# Side-chain recognition between a minibinder and a UPF0033 domain

The target was a UPF0033 domain-containing protein from Alphaproteobacteria.

Target sequence: MKKSDFTGLKCPLPVLKAKRVIKKMKQGESHQFLSDDPGSPIDFSHLCEVENLELNFVKTNGIFLFNIRKR

Starting binder sequence: QQKKKKKKLKKKILLIFKKIFKKMIKKFAKTFGNPDLKILLDFLDETNEEDEASDLELAALILRRLVKKKGGGKDVDVVTFFFEYFKYVLHLLQ

This is the structural model for those sequences.
């Protein structure tokens, strides 16, 4: 599974960059995005709603790990 | 031919909404002095035609969150009403 590390970036940058990465993903492909900005869960939830994507995430050691799959 | 006309109309409407969203973002950036809103403007400037509707939808949701974070209740309502109107118009153009 491919990963993009956006830790250290301030919202809304992580979700905006993620949208461009997701554009290049194939159907059924998964990608993990890392972010430590507290606004990211809301932003990524909105992204996945807009793009009709599967989302789950966990927070570990202050970092959000967003797992996104293109349906 | 009908399909091409409808696509042209949708493109014109998205351009109008993009201009309005950018004006709203600029106004809020001046009022709140918020660099996060400038990031959103740069994002919209980079949007191509294929992504325009979904980029605008995401941008509106982010704008609402950023305006809410700064404590502008009436400003949140304005963004929300405009966003709902935008979604309604996009639905009619399906």

All structures and binding outcomes described here were predicted by computation, and none was measured.

## Along the binder's third helix

The first candidate carried D51S, a swap in the third helix of the starting design, which served as the template. The binder's D51 had rested against the target's K23 and formed a salt bridge with it. Predicted affinity decreased. Serine only grazed the target's K19 and K23, and a new hydrogen bond from the binder's N48 to K23 apparently could not replace the charge pair.

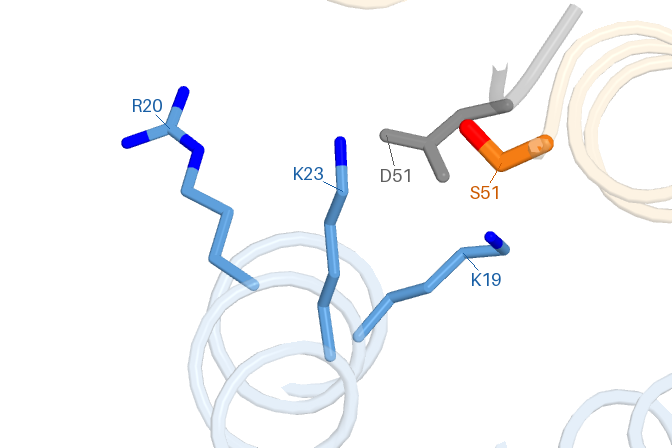
D51S is shown with the target's K19, R20 and K23, with the old side chain in gray, the new one in orange and target residues in blue. Dashes in these pictures mark polar contacts in a single prediction; only those that persist from model to model count as bonds in the text.

At the other end of this helix's contact face, R65G removed an arginine that lay against the target's I42 and paired with its D43. Predicted affinity was essentially unchanged, and the template was retained. Glycine made no lasting contact, and the binder's I62 lost touch with the target's L16. The salt bridge probably contributed little net energy, as is common for exposed charge pairs.

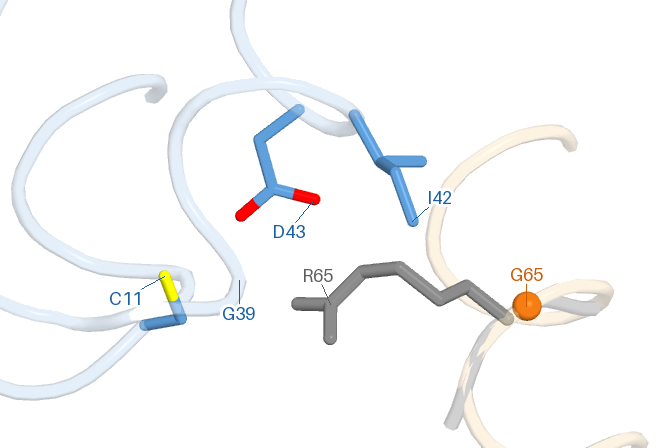
R65G is shown with the target's C11, G39, I42 and D43.

I62V trimmed a binder side chain that touched the target's P12 and L16. The candidate was expected to bind about as well as the template and was not adopted. Valine kept P12 but fell short of L16, while the binder's R65 settled against the target's D43. A smaller branched side chain seemed sufficient here.

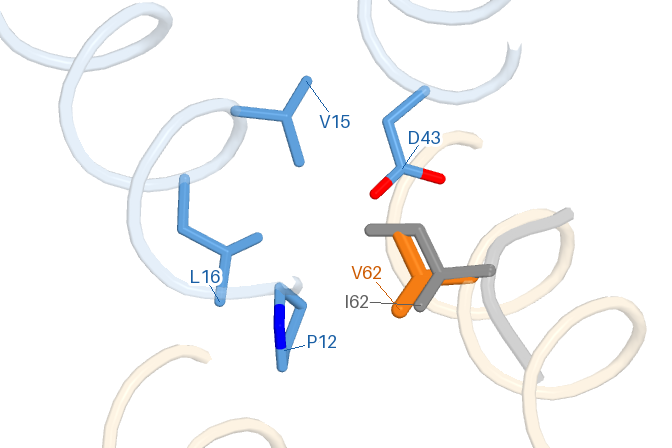
I62V is shown with the target's P12, V15, L16 and D43.

L61M replaced the binder leucine that leaned on the target's H46. By the model, this candidate was far less likely to bind. Methionine still met H46 and also reached the target's V50, so the contacts alone did not explain the loss. Leucine's compact, branched shape may have suited the histidine ring better than a flexible chain.

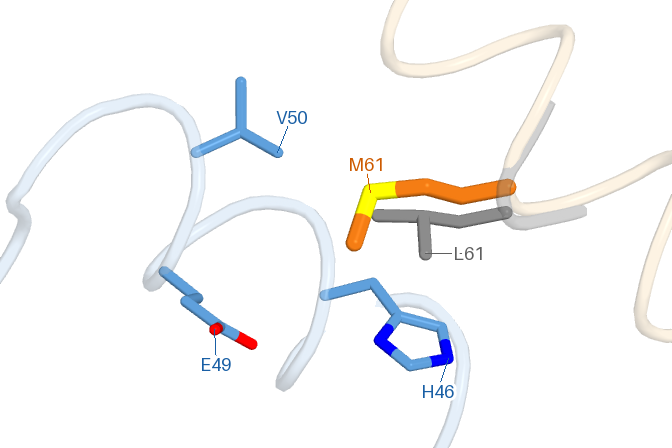
L61M is shown with the target's H46, E49 and V50.

L58F put an aromatic ring where the binder's leucine had nestled among the target's K19, H46 and L47. Predicted affinity fell sharply. Phenylalanine kept those partners and added the target's V15 and L16, but the binder's E57 lost the target's V50, and its I62 lost L16. The ring probably gained its contacts by pushing neighboring parts of the helix away from the target.

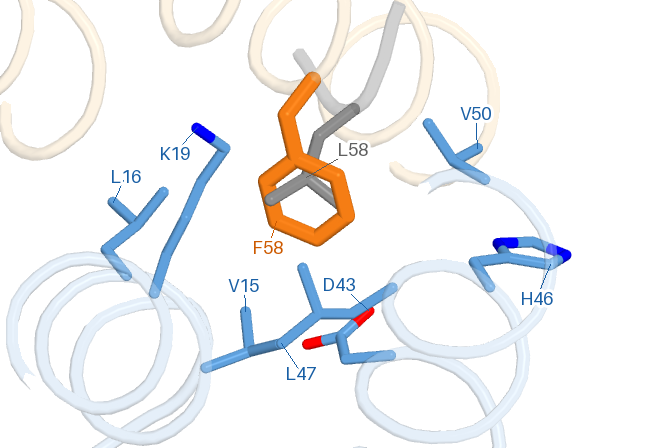
L58F is shown with the target's V15, L16, K19, D43, H46, L47 and V50.

T47D+L61N changed both a binder loop residue that skimmed the target's R20 and the leucine beside the target's H46. The result was expected to be a much weaker binder. The new aspartate found no steady partner, while the asparagine lay against H46 and hydrogen-bonded to it. The binder's L58 shifted from the target's H46 and L47 toward L16, its R65 left the target's I42, and its N48 gained a hydrogen bond to the target's K23. Disturbed nonpolar packing was a plausible cause, though the two swaps could not be separated.

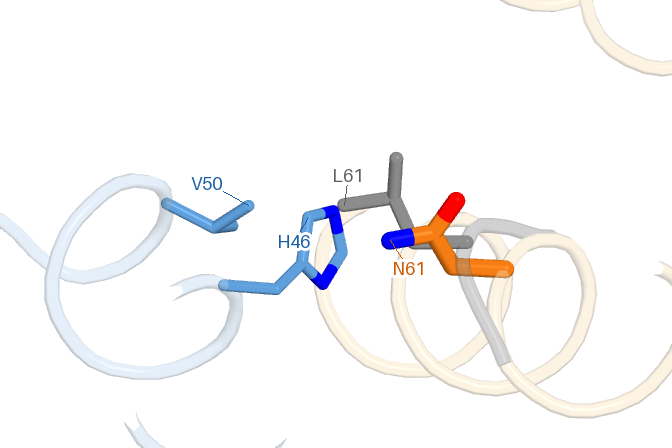
L61N is shown with the target's H46 and V50.

## Around the target's basic patch

D55Y exchanged the binder aspartate that sat against the target's K19 and formed salt bridges with both K19 and R20. Predicted affinity decreased steeply. The binder could no longer be placed reliably on the target, so no new contacts could be assigned. Losing the negative charge while forcing a large ring between two basic side chains was the likely cause.

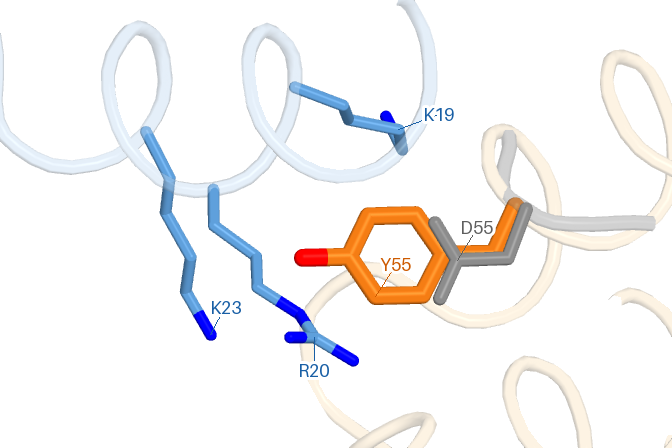
D55Y is shown with the target's K19, R20 and K23.

In T47Y+R65Y, tyrosines replaced the binder's threonine near the target's R20 and its arginine at the target's I42 and D43. The model made binding much less likely and gave no trustworthy arrangement of the complex. Because R65G had been tolerated, losing the arginine was probably not enough to explain this. Added bulk at either position, or both, was a better guess.

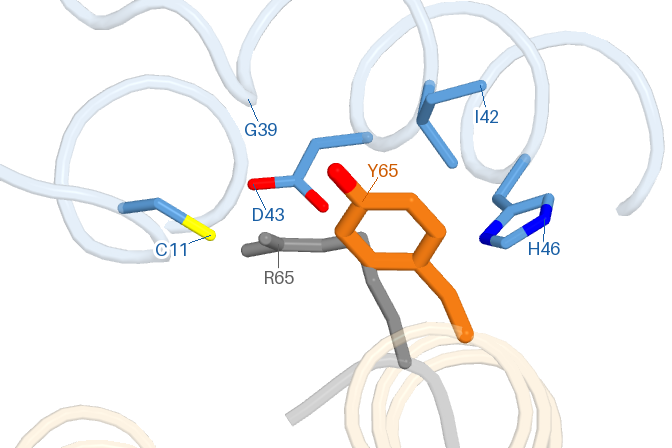
R65Y is shown with the target's C11, G39, I42, D43 and H46.

F43L+E57D shortened two binder residues: F43, which covered the target's L16 and R20, and E57, which touched its V50. A far weaker binder was predicted, and its position on the target was uncertain. Leucine lacks the flat face that a ring can offer to arginine, and aspartate has less reach and favors helices less than glutamate. Either swap could have been responsible.

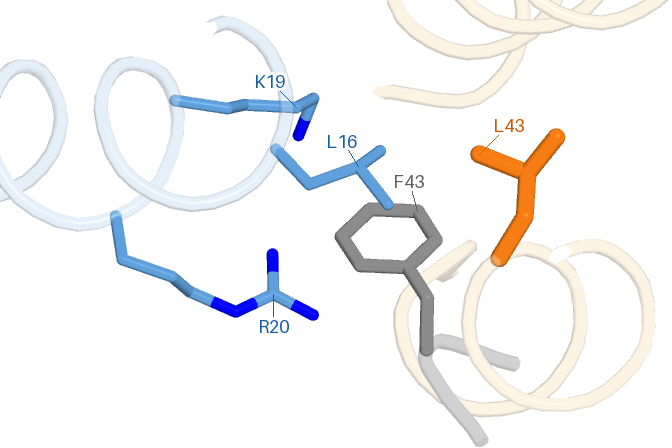
F43L, with the variant laid onto the template's pose, is shown with the target's L16, K19 and R20.

D51G removed the binder side chain that paired with the target's K23. Predicted affinity dropped greatly, further than with serine. Glycine had no persistent contact with the target. Beyond losing the salt bridge, it may have loosened the start of the third helix, which would account for the larger penalty.

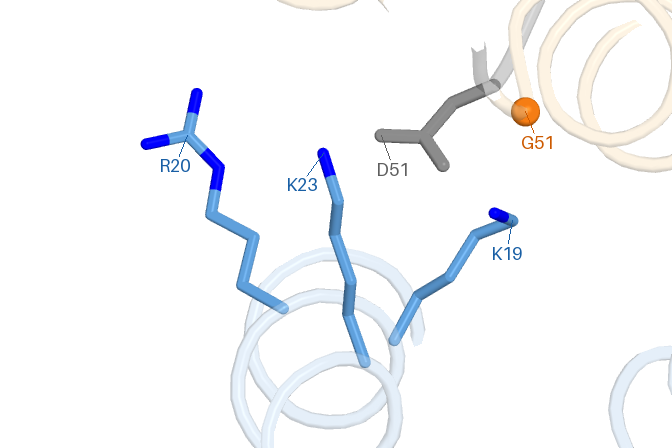
D51G is shown with the target's K19, R20 and K23.

F43G+D51S took away both the binder's ring over the target's L16 and R20 and its charge beside K23. This candidate was much less likely to bind, by the model, and no dependable binding geometry emerged. D51S alone had cost less, so the extra damage pointed to F43G. Glycine would have left L16 uncovered and might also have weakened the second helix.

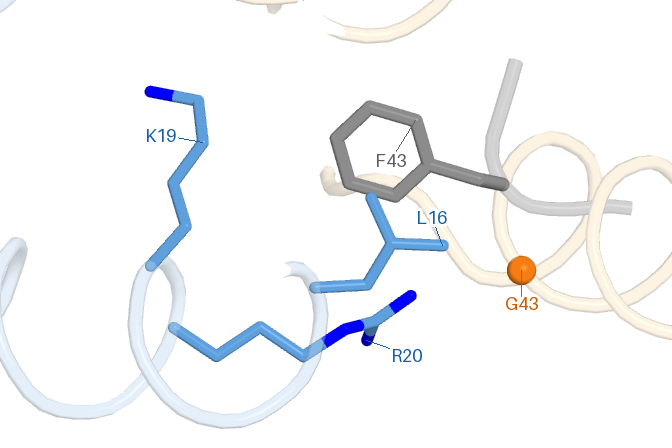
F43G is shown with the target's L16, K19 and R20.

E50M+D51E altered neighboring binder acids, the first in light contact with the target's K23 and the second salt-bridged to it. The candidate was expected to be a weaker binder. Neither new side chain held on to the target, and the binder's D55 now lay near the like charge of the target's E51. Keeping a negative charge at binder position 51 did not preserve the bridge, perhaps because glutamate was too long, although E50M may have contributed.

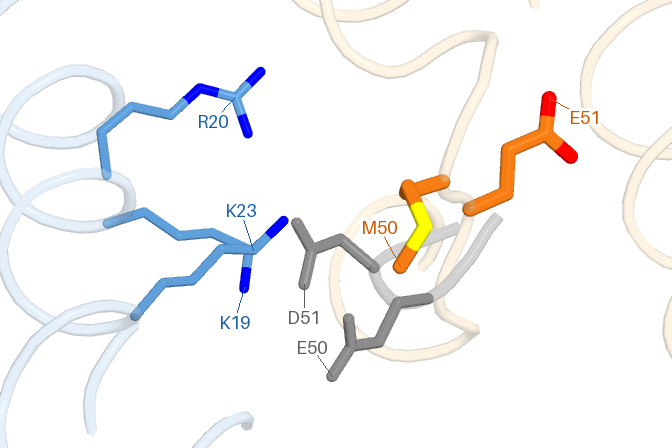
D51E and E50M are shown with the target's K19, R20 and K23.

K18A+T47S combined a swap in the binder's first helix, where K18 had no regular target partner, with one at the loop threonine bordering the target's R20. Predicted affinity stayed about level, leaving the starting design as the template. Alanine remained out of contact, and serine brushed R20 as threonine had. Neither original side chain appeared to do much for recognition.

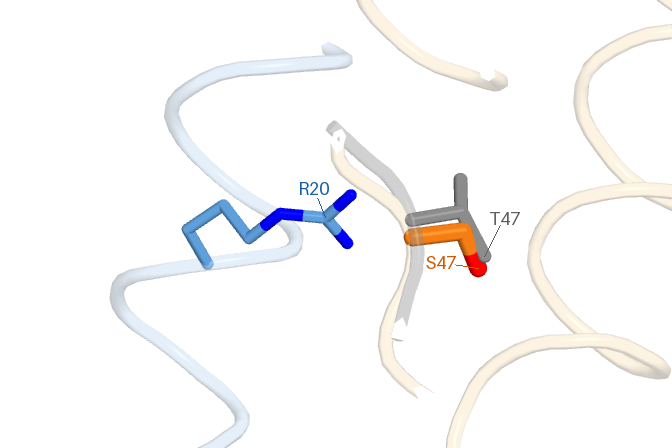
T47S is shown with the target's R20.

## The second helix and its adjoining loop

D36A removed a binder aspartate that formed a salt bridge with the target's K10 and lay against its P12. Predicted affinity increased, and this candidate became the template. Alanine made only glancing contact with the target's C11 and P12. The old bridge may not have repaid the cost of stripping water from a charge beside a nonpolar proline. Alanine's preference for helices could also have helped.

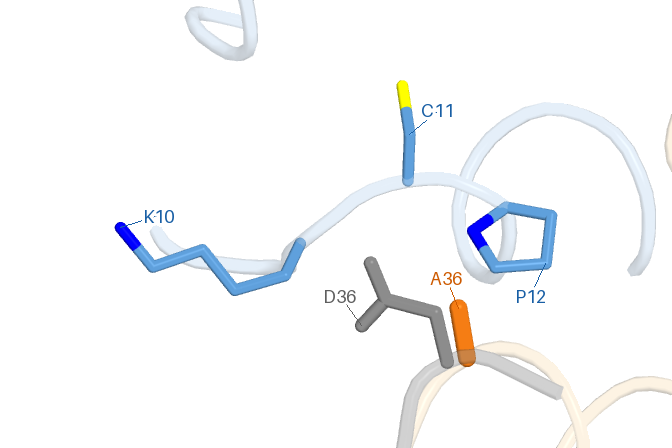
D36A is shown with the target's K10, C11 and P12.

L37A+E46D was made on this new template, in which the binder's L37 had no steady target contact and its E46 only just reached the target's R20. The candidate was expected to be a stronger binder and became the template in turn. Alanine stayed clear of the target, while D46 formed a salt bridge with R20. The binder's L40, L58 and R65 also gained contact with the target's P12, L16 and G39, respectively. A shorter acid may have positioned its charge better, but neither swap was tried alone.

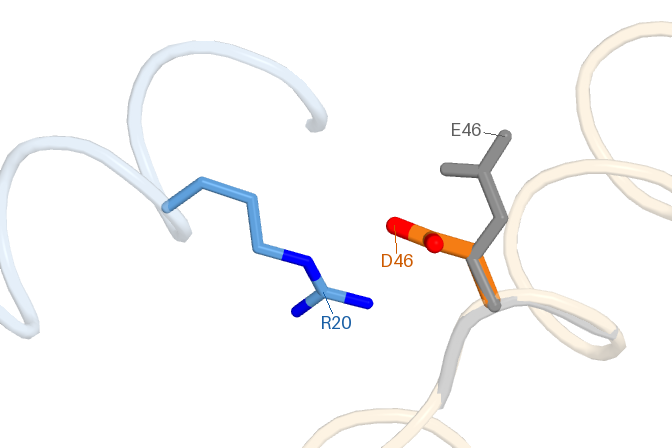
E46D is shown with the target's R20.

L14A+N48D changed a binder leucine in the first helix, with no lasting target contact, and a loop asparagine that grazed the target's K23. Predicted affinity decreased relative to the template carrying D36A+L37A+E46D. Yet D48 formed a salt bridge with K23, and the binder's F43 gained a backbone hydrogen bond with the target's R20. These gains did not explain the result. Alanine, still away from the target, may have supported the binder's fold less well, or the added acid may have crowded nearby negative charges.

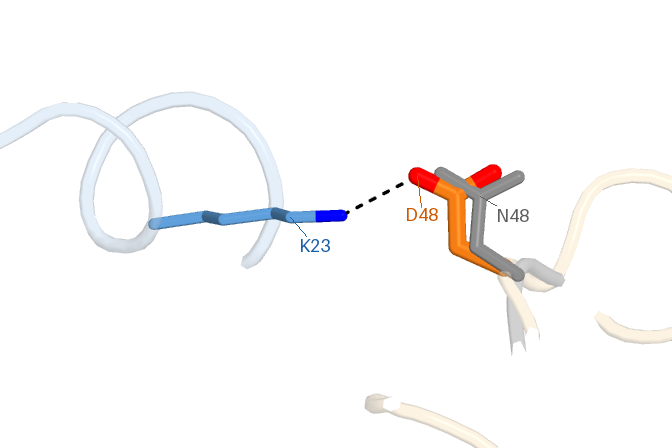
N48D is shown with the target's K23.

## The nonpolar surface and its charged border

L58W enlarged the binder leucine that now touched the target's L16, K19, H46 and L47. By the model, binding became far less likely, and the complex had no reliable predicted arrangement. Together with L58F, this suggested a recess that accommodated leucine but could not comfortably admit an aromatic ring.

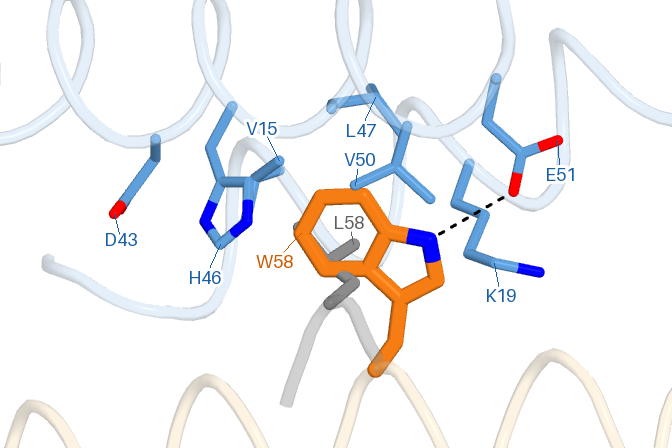
L58W is shown with the target's V15, K19, D43, H46, L47, V50 and E51.

I39A+E84D shortened the binder isoleucine lying over the target's P12 and L13, along with a fourth-helix glutamate that had no steady target partner. Predicted affinity hardly moved, and the template was kept. Alanine still touched P12 and L13, and the aspartate stayed out of contact. The binder's F43 gained contact with the target's K19 and a backbone hydrogen bond with R20, while its L58 lost the target's L16. Small adjustments apparently made up for the missing bulk.

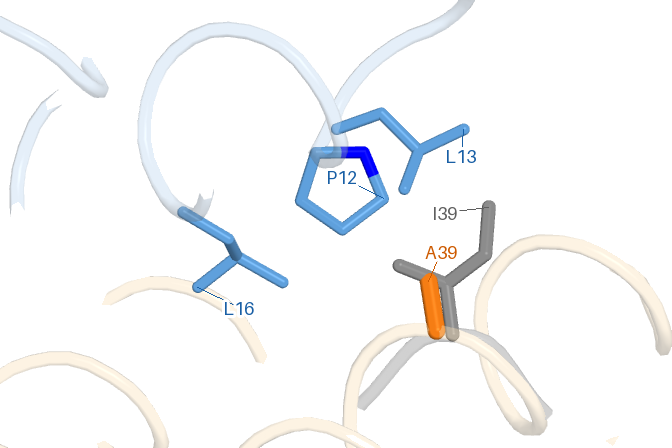
I39A is shown with the target's P12, L13 and L16.

D55S placed a small neutral residue where the binder's aspartate had bridged the target's K19 and R20. A weaker binder was predicted. Serine only skimmed K19, the binder's F43 moved from R20 to K19, and its L58 lost the target's L16 and K19. The aspartate thus seemed to hold the surrounding packing in place as well as supplying charge. Tyrosine's heavier penalty on the earlier template was consistent with bulk adding to the same loss.

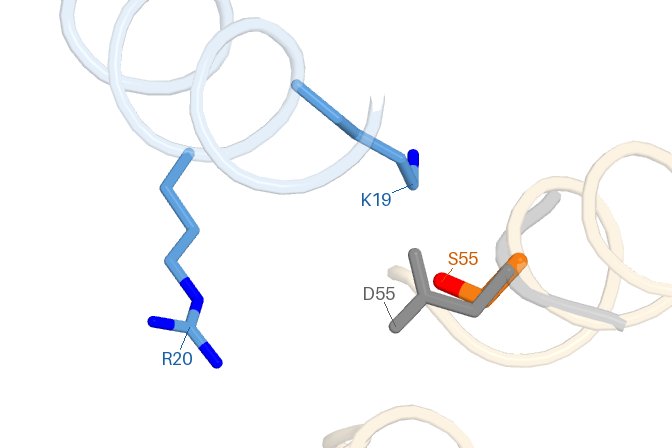
D55S is shown with the target's K19 and R20.

## The interface as a whole

The best design carried D36A+L37A+E46D. It was expected to be a much stronger binder than the starting design, and its interface was predicted with confidence.

Final binder sequence: QQKKKKKKLKKKILLIFKKIFKKMIKKFAKTFGNPAAKILLDFLDDTNEEDEASDLELAALILRRLVKKKGGGKDVDVVTFFFEYFKYVLHLLQ

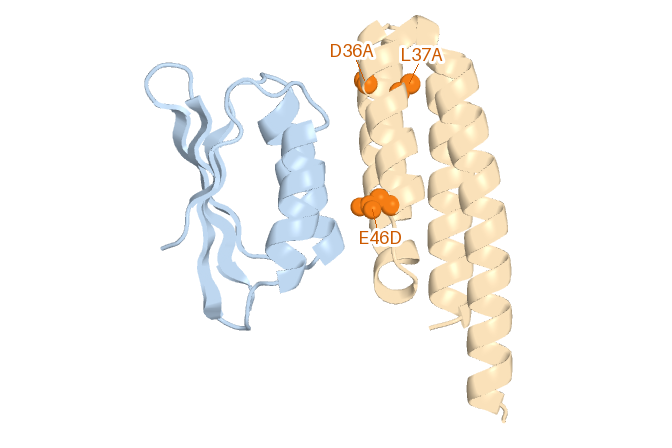
The final complex is shown with the target in pale blue, the binder in pale orange and the side chains that differ from the start as orange spheres.

The predictions favored a closely fitted nonpolar center. The binder needed leucine at position 58, among the target's L16, K19, H46 and L47, and preferred it at 61, against H46. The evidence also supported phenylalanine at 43, over the target's L16 and R20, although that position was never changed alone.

Beside this center, the target's basic patch favored short acids on the binder: D55 for K19 and R20, D51 for K23, and probably D46 for R20. Near the target's P12, alanine was preferred to aspartate at binder position 36, while positions 39, 62 and 65 tolerated smaller side chains.

The predictions argued against aromatic rings at binder positions 55 and 58, methionine at 61, and loss of the charge at 51 or 55, with glycine especially costly at 51. Extra contacts and salt bridges were unreliable guides by themselves. Predicted affinity appeared to depend more on side chains of the right size and charge that left their neighbors well seated.